Scientist: The target is a DUF2007 domain-containing protein from a Flavobacteriales bacterium.

Target sequence: MTNNWIKVYTSTEPYKIELLKGFLLKHNIKAISINKKDSSYLVFGDIELFVTSKDVLHAKNLINKQEDEQDA

Starting antibody Fv, with VH and VL each numbered sequentially: VH: EVQLVQSGGGLVKPGGSLRLSCAASGITFSSSFMSWVRQAPGKGLEWVSVIYNKSFINYADSVKGRFTISRDNSKNTLYLQMNSLRAEDTAVYYCARIPPGGDGSFYFEYWGQGTLVTVSS VL: DIQMTQSPSSLSASVGDRVTITCRASQSTSTYLNWYQQKPGKAPKLLIYADSTLQSGVPSRFSGSGSETEFTLTISSLHPDDFATYYCQQRDLTFIYTFGQGTKVEIK

Predicted structure:
């Protein structure tokens, strides 16, 4: 089974992407974002966060936990 | 208009405990990373801990297992519970705010006035 | 963890001198570096963030430059108000923060 990069989050706010990448890394989940620091950074402001298929369920649970605590 | 007002310092014996508080006003507290930074007499700045929320907390190795950072968003207050204190924990402790937005530099934007903690027998 | 080494640890300079402080990181990083000023008995004050951006209210004689592992704070013409200790600061991707050991700028 090939490990594919799966989208788990989208935001127009770069700081939320950086925060979630750091949080996921604390739990040993590597994440990448589309066009981080590239000269062709998303023109329309959308930034997509990806993890490998093995980590999708865990990553989504962690992301939801972060959003639930932020809303509390 | 932004203020970080600290309290809770003092003199304590080795092995003792102390709780520091940092009350914030003039910012949107719940959306901020908050941090503690300390400075031993005559020494440089040493980062201690950072908190975003209950599940996103980090500590310097020197304080892990002894210090607990926490926040009460309803009171706009940051805390540092310090247990098993040692002489090398003697320092001025600063609380600091890290803005929620921006360019990804995550700098210490505002600082409290500092609270002296002295650990001595 | 990132280790930050500042050079020099201290220096003596006269009003009007050009002062250069270097900060070196132990690893290449994809995060920004920040600079702080601290006067005796006071909390640190942000000078420069995102490597080279001046904080509001900071005089234009301060400038920051550098990338990757080597960064420089420059004071183009030292003023009496600039005698202080300066710190660089960075973080890793998991939000573990590190300060340089500081550079004390003293009057000659």
């Amino acid at each position: 089974m090939t490990n594919n990069w799966i989208k788990v989050y989208t935001s127009t706010e770069p700081y939320k992407i950086e925060l979630l990448k750091g949080f996921l890394l604390k739990h040993n989940i590597k994440a990448i974002s589309i066009n981080k620091k590239d000269s062709s950074y998303l023109v329309f402001g959308d930034i997509e966060l990806f993890v490998t298929s093995k980590d999708v369920l865990h990553a989504k649970n962690l992301i939801n936990k972060q959003e639930d605590e932020q809303d509390a | 208009e932004v203020q970080l007002v600290q309290s809770g310092g003092g003199l304590v014996k080795p092995g003792g405990s102390l709780r520091l508080s940092c009350a914030a006003s003039g910012i949107t507290f719940s959306s901020s990373f908050m941090s503690w930074v300390r400075q031993a007499p005559g020494k440089g700045l040493e980062w201690v801990s950072v908190i975003y929320n209950k599940s996103f907390i980090n500590y310097a190795d020197s304080v892990k297992g002894r210090f607990t950072i926490s926040r009460d968003n309803s009171k706009n207050t940051l805390y540092l519970q310090m247990n098993s204190l040692r002489a090398e924990d003697t320092a001025v402790y600063y609380c600091a705010r890290i803005p929620p937005g921006g360019d990804g530099s995550f700098y210490f934007e505002y600082w409290g006035q500092g609270t002296l903690v002295t650990v001595s027998s | 963890d990132i280790q930050m080494t500042q050079s020099p640890s201290s220096l003596s300079a006269s009003v009007g001198d050009r002062v250069t402080i270097t900060c070196r990181a132990s690893q290449s990083t994809s995060t920004y570096l920040n600079w702080y000023q601290q006067k005796p008995g006071k909390a640190p004050k942000l000078l420069i963030y995102a490597d080279s951006t001046l904080q509001s209210g900071v005089p234009s004689r301060f400038s920051g430059s550098g990338s990757e592992t080597e960064f420089t704070l420059t004071i183009s013409s030292l003023h009496p108000d600039d005698f202080a200790t300066y710190y660089c600061q960075q973080r890793d991707l998991t939000f573990i923060y590190t300060f340089g050991q500081g550079t004390k700028v003293e009057i000659k």

All structures and outcomes here come from computational predictions of the binding interface, not from measurements.

What does the first trial, VH S55I, do?

Colleague: It gives a better predicted binder and becomes the incumbent, the design that further mutations build on. In CDR-H2, serine lies against target F23 and K65 and hydrogen-bonds to Q66 and E69. Isoleucine gives up those bonds but packs against all four, suggesting that nonpolar bulk is worth more here.

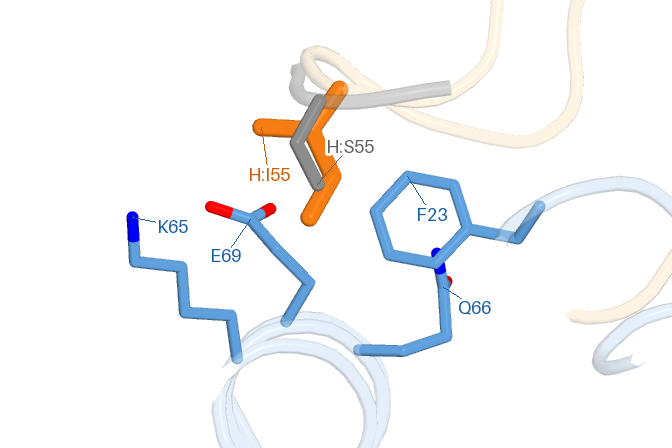
VH S55I with target F23, K65, Q66 and E69, showing the old side chain in gray, the new in orange and target residues in blue. Here and below, any dashes link polar atoms that lie close in one sampled model; only those that persist from model to model count as bonds in the text.

Scientist: What about VH N53K/G101I/G102M?

Colleague: That is a predicted loss. In CDR-H2, K53 trades contacts with target Q66 and E69 for a salt bridge to E67 and a hydrogen bond to Q70. In CDR-H3, I101 still only grazes target Y15, while M102 reaches target P14 and F44. However, VH Y52 loses target Q70 and VH F56 loses target K26, which may outweigh the additions.

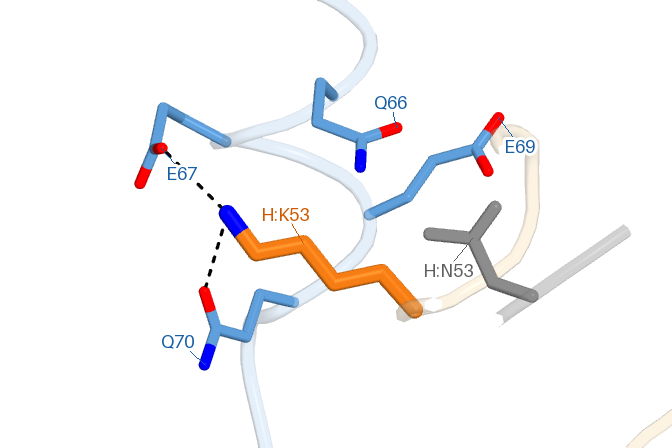
VH N53K with target Q66, E67, E69 and Q70.

Scientist: And VH F56V with VL T94Q/F95K?

Colleague: It is predicted to bind far worse, with no reliable pose. In the incumbent, VH F56 covers target L19, F23 and K26. In CDR-L3, T94 meets target L25 and K26, and F95 meets target E18, L19 and G22. Removing both rings plausibly strips away important packing, though no single mutation can be blamed.

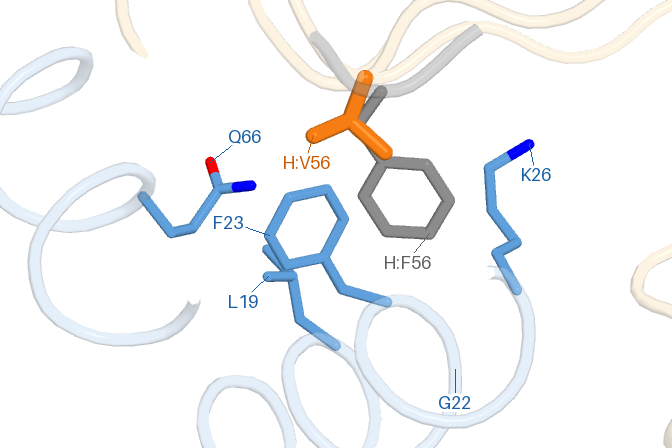
VH F56V, overlaid on the earlier pose, with target L19, G22, F23, K26 and Q66.

Scientist: How does VL T94N fare?

Colleague: It is a large predicted loss, and the antibody cannot be placed with confidence. Asparagine remains polar but lacks threonine's branched shape and methyl group, which may suit target L25 and the hydrocarbon stem of K26.

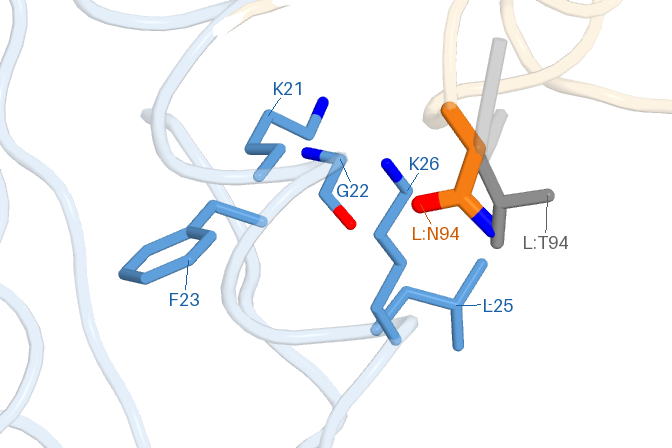
VL T94N with target K21, G22, F23, L25 and K26.

Scientist: What happens with VH I55K?

Colleague: Predicted binding is much weaker. There is no dependable pose to inspect, but lysine would replace isoleucine's compact packing with a flexible, positive side chain beside target K65, which could repel it.

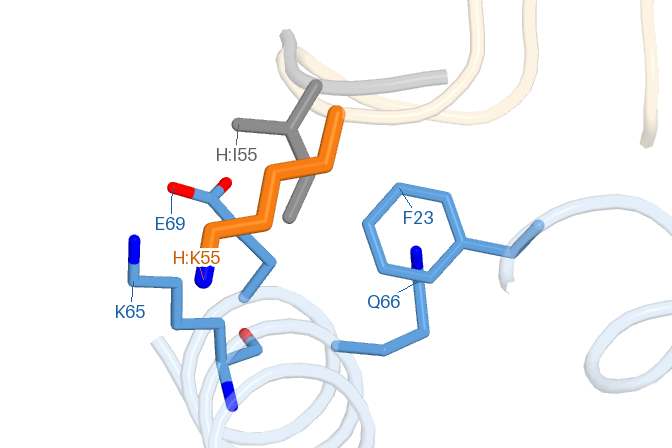
VH I55K, overlaid on the earlier pose, with target F23, K65, Q66 and E69.

Scientist: And VH N53I/I55S/N58D, all in CDR-H2?

Colleague: That makes a far poorer predicted binder, whose placement is uncertain. Isoleucine cannot keep N53's side-chain hydrogen bond to target Q66, and serine undoes the earlier gain at VH 55. N58 hydrogen-bonds to target K26. Aspartate could in principle pair with that lysine, but its own effect is hidden in the combination.

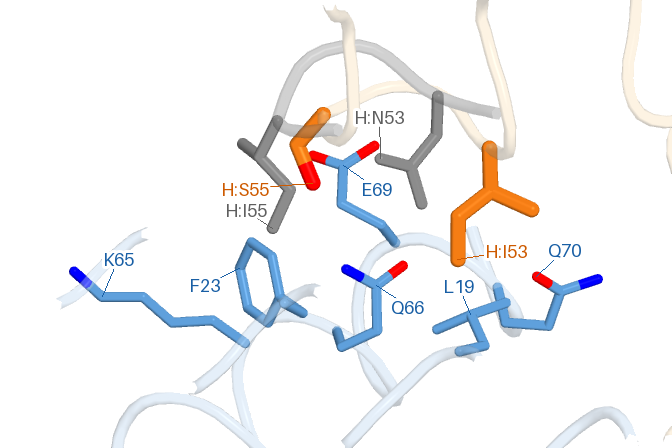
VH N53I/I55S, overlaid on the earlier pose, with target L19, F23, K65, Q66, E69 and Q70.

Scientist: What does VL T94Q do alone?

Colleague: It is predicted to bind far worse, so this mutation is damaging even with both phenylalanines intact. No trustworthy pose emerges. As with asparagine, an amide seems a poor substitute for threonine against target L25 and K26.

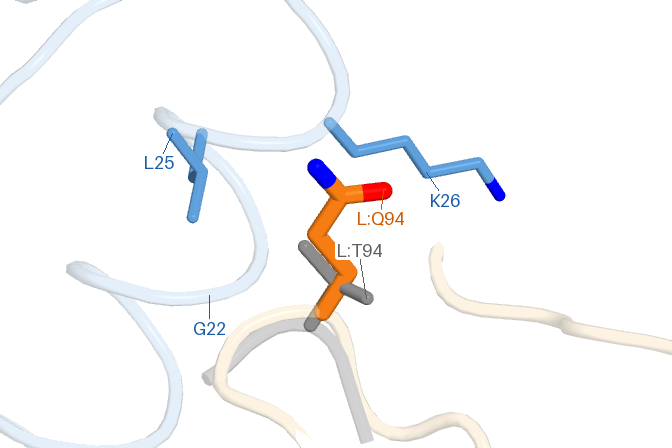
VL T94Q with target G22, L25 and K26.

Scientist: And next door, VL L93N?

Colleague: The design is predicted to bind more weakly. This CDR-L3 leucine rests on target L25, whereas asparagine only brushes G22 and L25. VL T94 also loses its packing against target K26, so the leucine may help seat the loop.

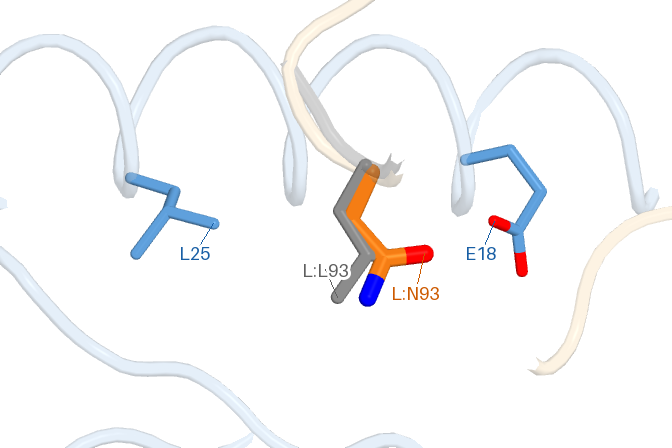
VL L93N with target E18 and L25.

Scientist: What comes of VH S30R?

Colleague: A predicted gain, and it joins VH S55I in the incumbent. The CDR-H1 serine scarcely reaches target Q70. Arginine makes a backbone hydrogen bond with Q70 and bonds to the backbone of target A72, while VH N53 gains a hydrogen bond to Q70. Its length probably helps secure the end of this target helix.

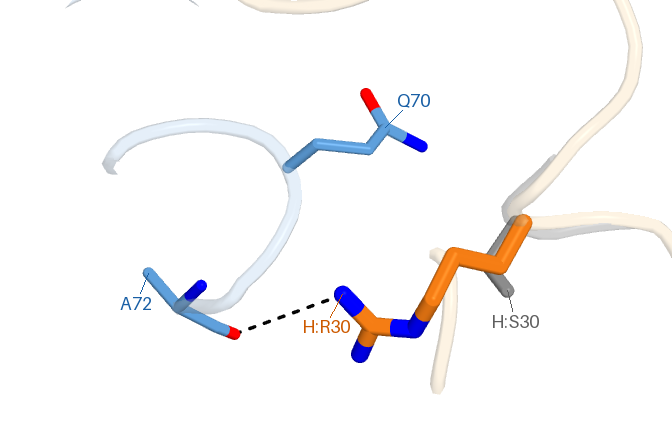
VH S30R with target Q70 and A72.

Scientist: How about VH Y52R/F56M with VL L93F?

Colleague: This is a poorer predicted binder. In CDR-H2, R52 keeps target L19 and Q70 but loses Q66, and M56 keeps target L19 and F23 while exchanging K26 for Q66. VL F93 merely skims target E18, G22 and L25, without leucine's packing on L25. The combined fit appears looser.

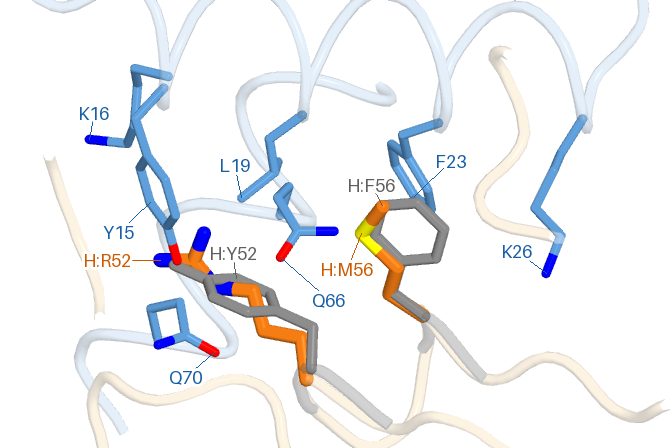
VH Y52R/F56M with target Y15, K16, L19, F23, K26, Q66 and Q70.

Scientist: And VH N53W/G101S with VL L93Y?

Colleague: The predicted loss is large. VH W53 spreads over target K16, L19, L20, Q66 and Q70, keeping a hydrogen bond to Q70 but not Q66. VH S101 stays marginal at target Y15, and VL Y93 still meets target L25. Meanwhile, VH R30 loses its bond with target Q70, and VH Y52 its packing on target Q66 and Q70. Tryptophan may be gaining contacts by displacing its neighbors.

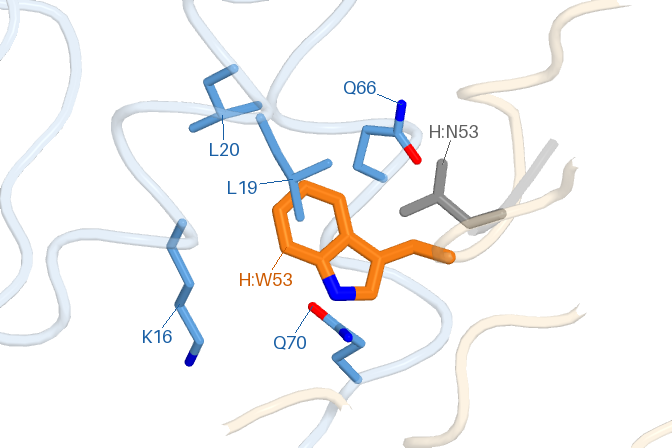
VH N53W, with the old binder overlaid on the new pose, beside target K16, L19, L20, Q66 and Q70.

Scientist: What does the trial of VH R30L/N58R/F106M show?

Colleague: Much weaker predicted binding, without a credible pose. Leucine lacks R30's hydrogen-bonding side chain, R58 would bring positive charge toward target K26, and methionine removes the CDR-H3 ring that lies against target Y15 and E18. Any of these could contribute.

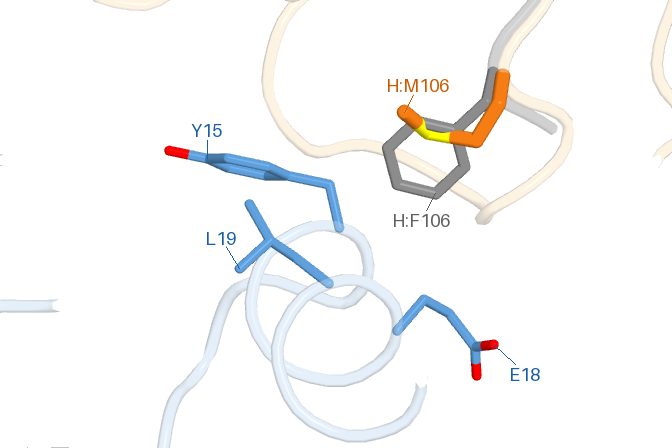
VH F106M, overlaid on the earlier pose, with target Y15, E18 and L19.

Scientist: And VH I55R/F56L with VL T94V?

Colleague: Together they are predicted to bind far worse. VH R55 forms a salt bridge with target E69 but sits near the like charge of K65. VH L56 loses target F23 and only grazes L19, K26 and Q66. VH N53 and K54 also stop packing on target E69, and N53 loses its bond to target Q70. VL V94 preserves threonine's contacts, so suspicion falls on the VH mutations, though neither is isolated.

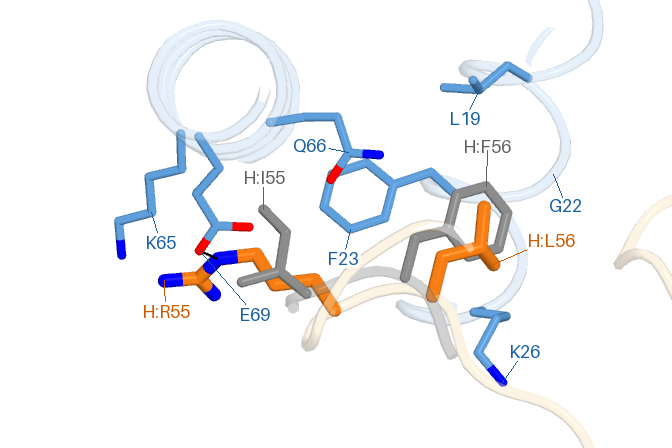
VH I55R/F56L with target L19, G22, F23, K26, K65, Q66 and E69.

Scientist: What about VH G102D?

Colleague: Predicted binding is essentially unchanged, and the incumbent stays. This CDR-H3 glycine lightly touches target P14 and Y15, and aspartate just brushes P14. Neither appears to contribute much at this edge of the interface.

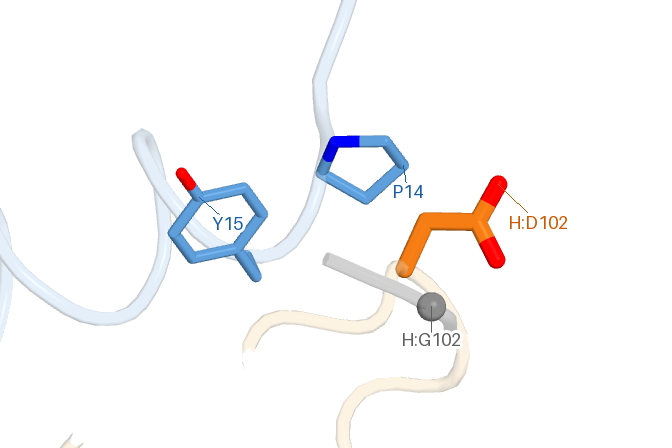
VH G102D with target P14 and Y15.

Scientist: How does VH F106Y turn out?

Colleague: It is a far poorer predicted binder. Tyrosine adds only a hydroxyl to the ring that meets target Y15 and E18. That group may lack room or a bonding partner, but with no reliable pose the cause remains open.

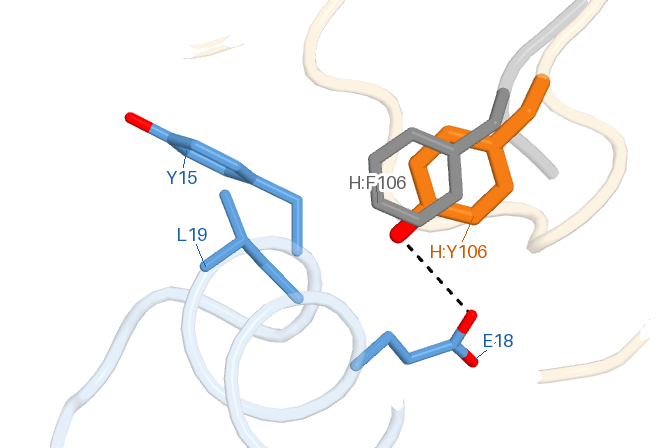
VH F106Y with target Y15, E18 and L19.

Scientist: And VH K54R/P99S/G102D?

Colleague: This is predicted to bind more tightly, and all three mutations enter the incumbent. In CDR-H2, R54 retains lysine's packing on target E69 and adds a salt bridge to it. In CDR-H3, position 99 has no steady target contact before or after, and D102 hardly reaches target P14. VH Y52 loses its packing on target Q66. The salt bridge is a plausible explanation, since G102D alone is neutral, but P99S could matter through loop shape.

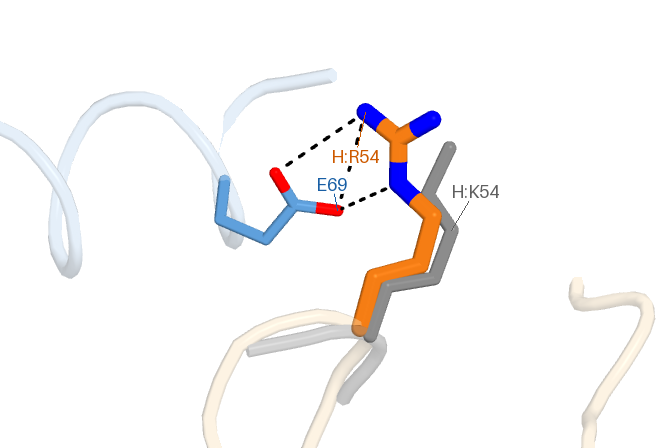
VH K54R with target E69.

Scientist: What does VH I57S do?

Colleague: It brings a predicted loss, although this CDR-H2 position keeps its backbone hydrogen bond to target K26. VH R30 and N53 lose their bonds to target Q70, while VH Y52 gains one and VH F56 picks up target G22. Isoleucine may therefore act indirectly, by supporting the arrangement of the loops.

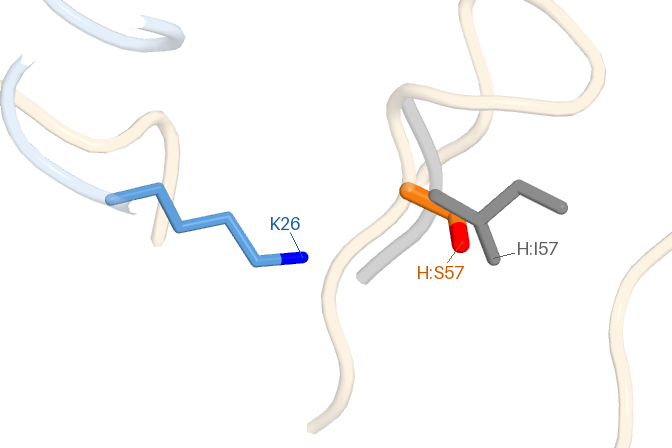
VH I57S with target K26.

Scientist: And VH P100F?

Colleague: It is predicted to bind about as well, so the incumbent keeps proline. Either residue at this CDR-H3 position lies against target Y15, and the larger ring finds no additional partner.

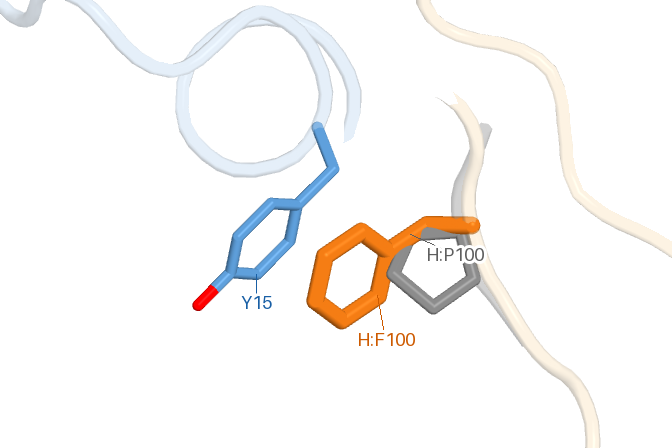
VH P100F with target Y15.

Scientist: Which design is best overall?

Colleague: The one carrying VH S30R/K54R/S55I/P99S/G102D, with VL unchanged. It is predicted to bind far better than the starting design, and its interface is modelled with confidence.

Final sequence: VH: EVQLVQSGGGLVKPGGSLRLSCAASGITFRSSFMSWVRQAPGKGLEWVSVIYNRIFINYADSVKGRFTISRDNSKNTLYLQMNSLRAEDTAVYYCARISPGDDGSFYFEYWGQGTLVTVSS VL: DIQMTQSPSSLSASVGDRVTITCRASQSTSTYLNWYQQKPGKAPKLLIYADSTLQSGVPSRFSGSGSETEFTLTISSLHPDDFATYYCQQRDLTFIYTFGQGTKVEIK

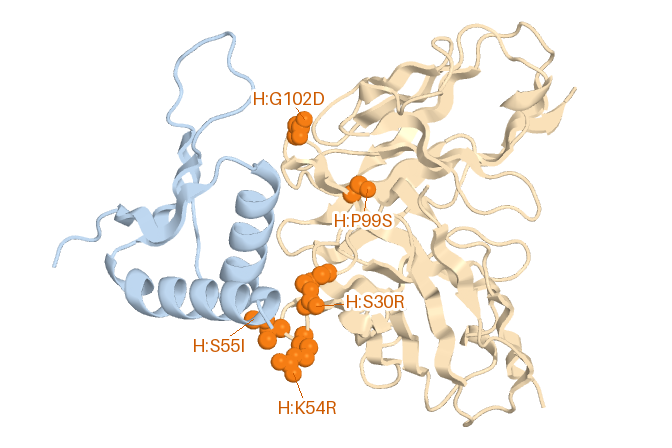
The final complex, with the target in pale blue, the binder in pale orange and side chains that differ from the start as orange spheres.

Scientist: So what does this target want from a binder?

Colleague: The predictions favor close, largely nonpolar packing along the target's helical stretch from Y15 to K26. That means keeping phenylalanine at VH 106, threonine at VL 94 and leucine at VL 93. The aromatics VH Y52, VH F56 and VL F95 also look worth keeping, though they change only in combinations. VH F33 on target L19 and the VL R91 salt bridge to target E18 belong to this surface but are never varied. Target K26 takes hydrogen bonds from VH N58 and, through a backbone contact, VH 57, where isoleucine is favored over serine.

Around target K65 to A72, the predictions favor a nonpolar isoleucine at VH 55 alongside polar partners: VH N53 for target Q66 and Q70, VH R30 for target Q70 and A72, and probably VH R54 for target E69. There is some latitude at VH 100 and 102.

They disfavor lysine, and possibly arginine, at VH 55, amides at VL 94, asparagine at VL 93 and even an added hydroxyl at VH 106. Larger residues at VH 53 also deserve caution, because their new contacts come in designs that lose established ones nearby and are predicted to bind worse.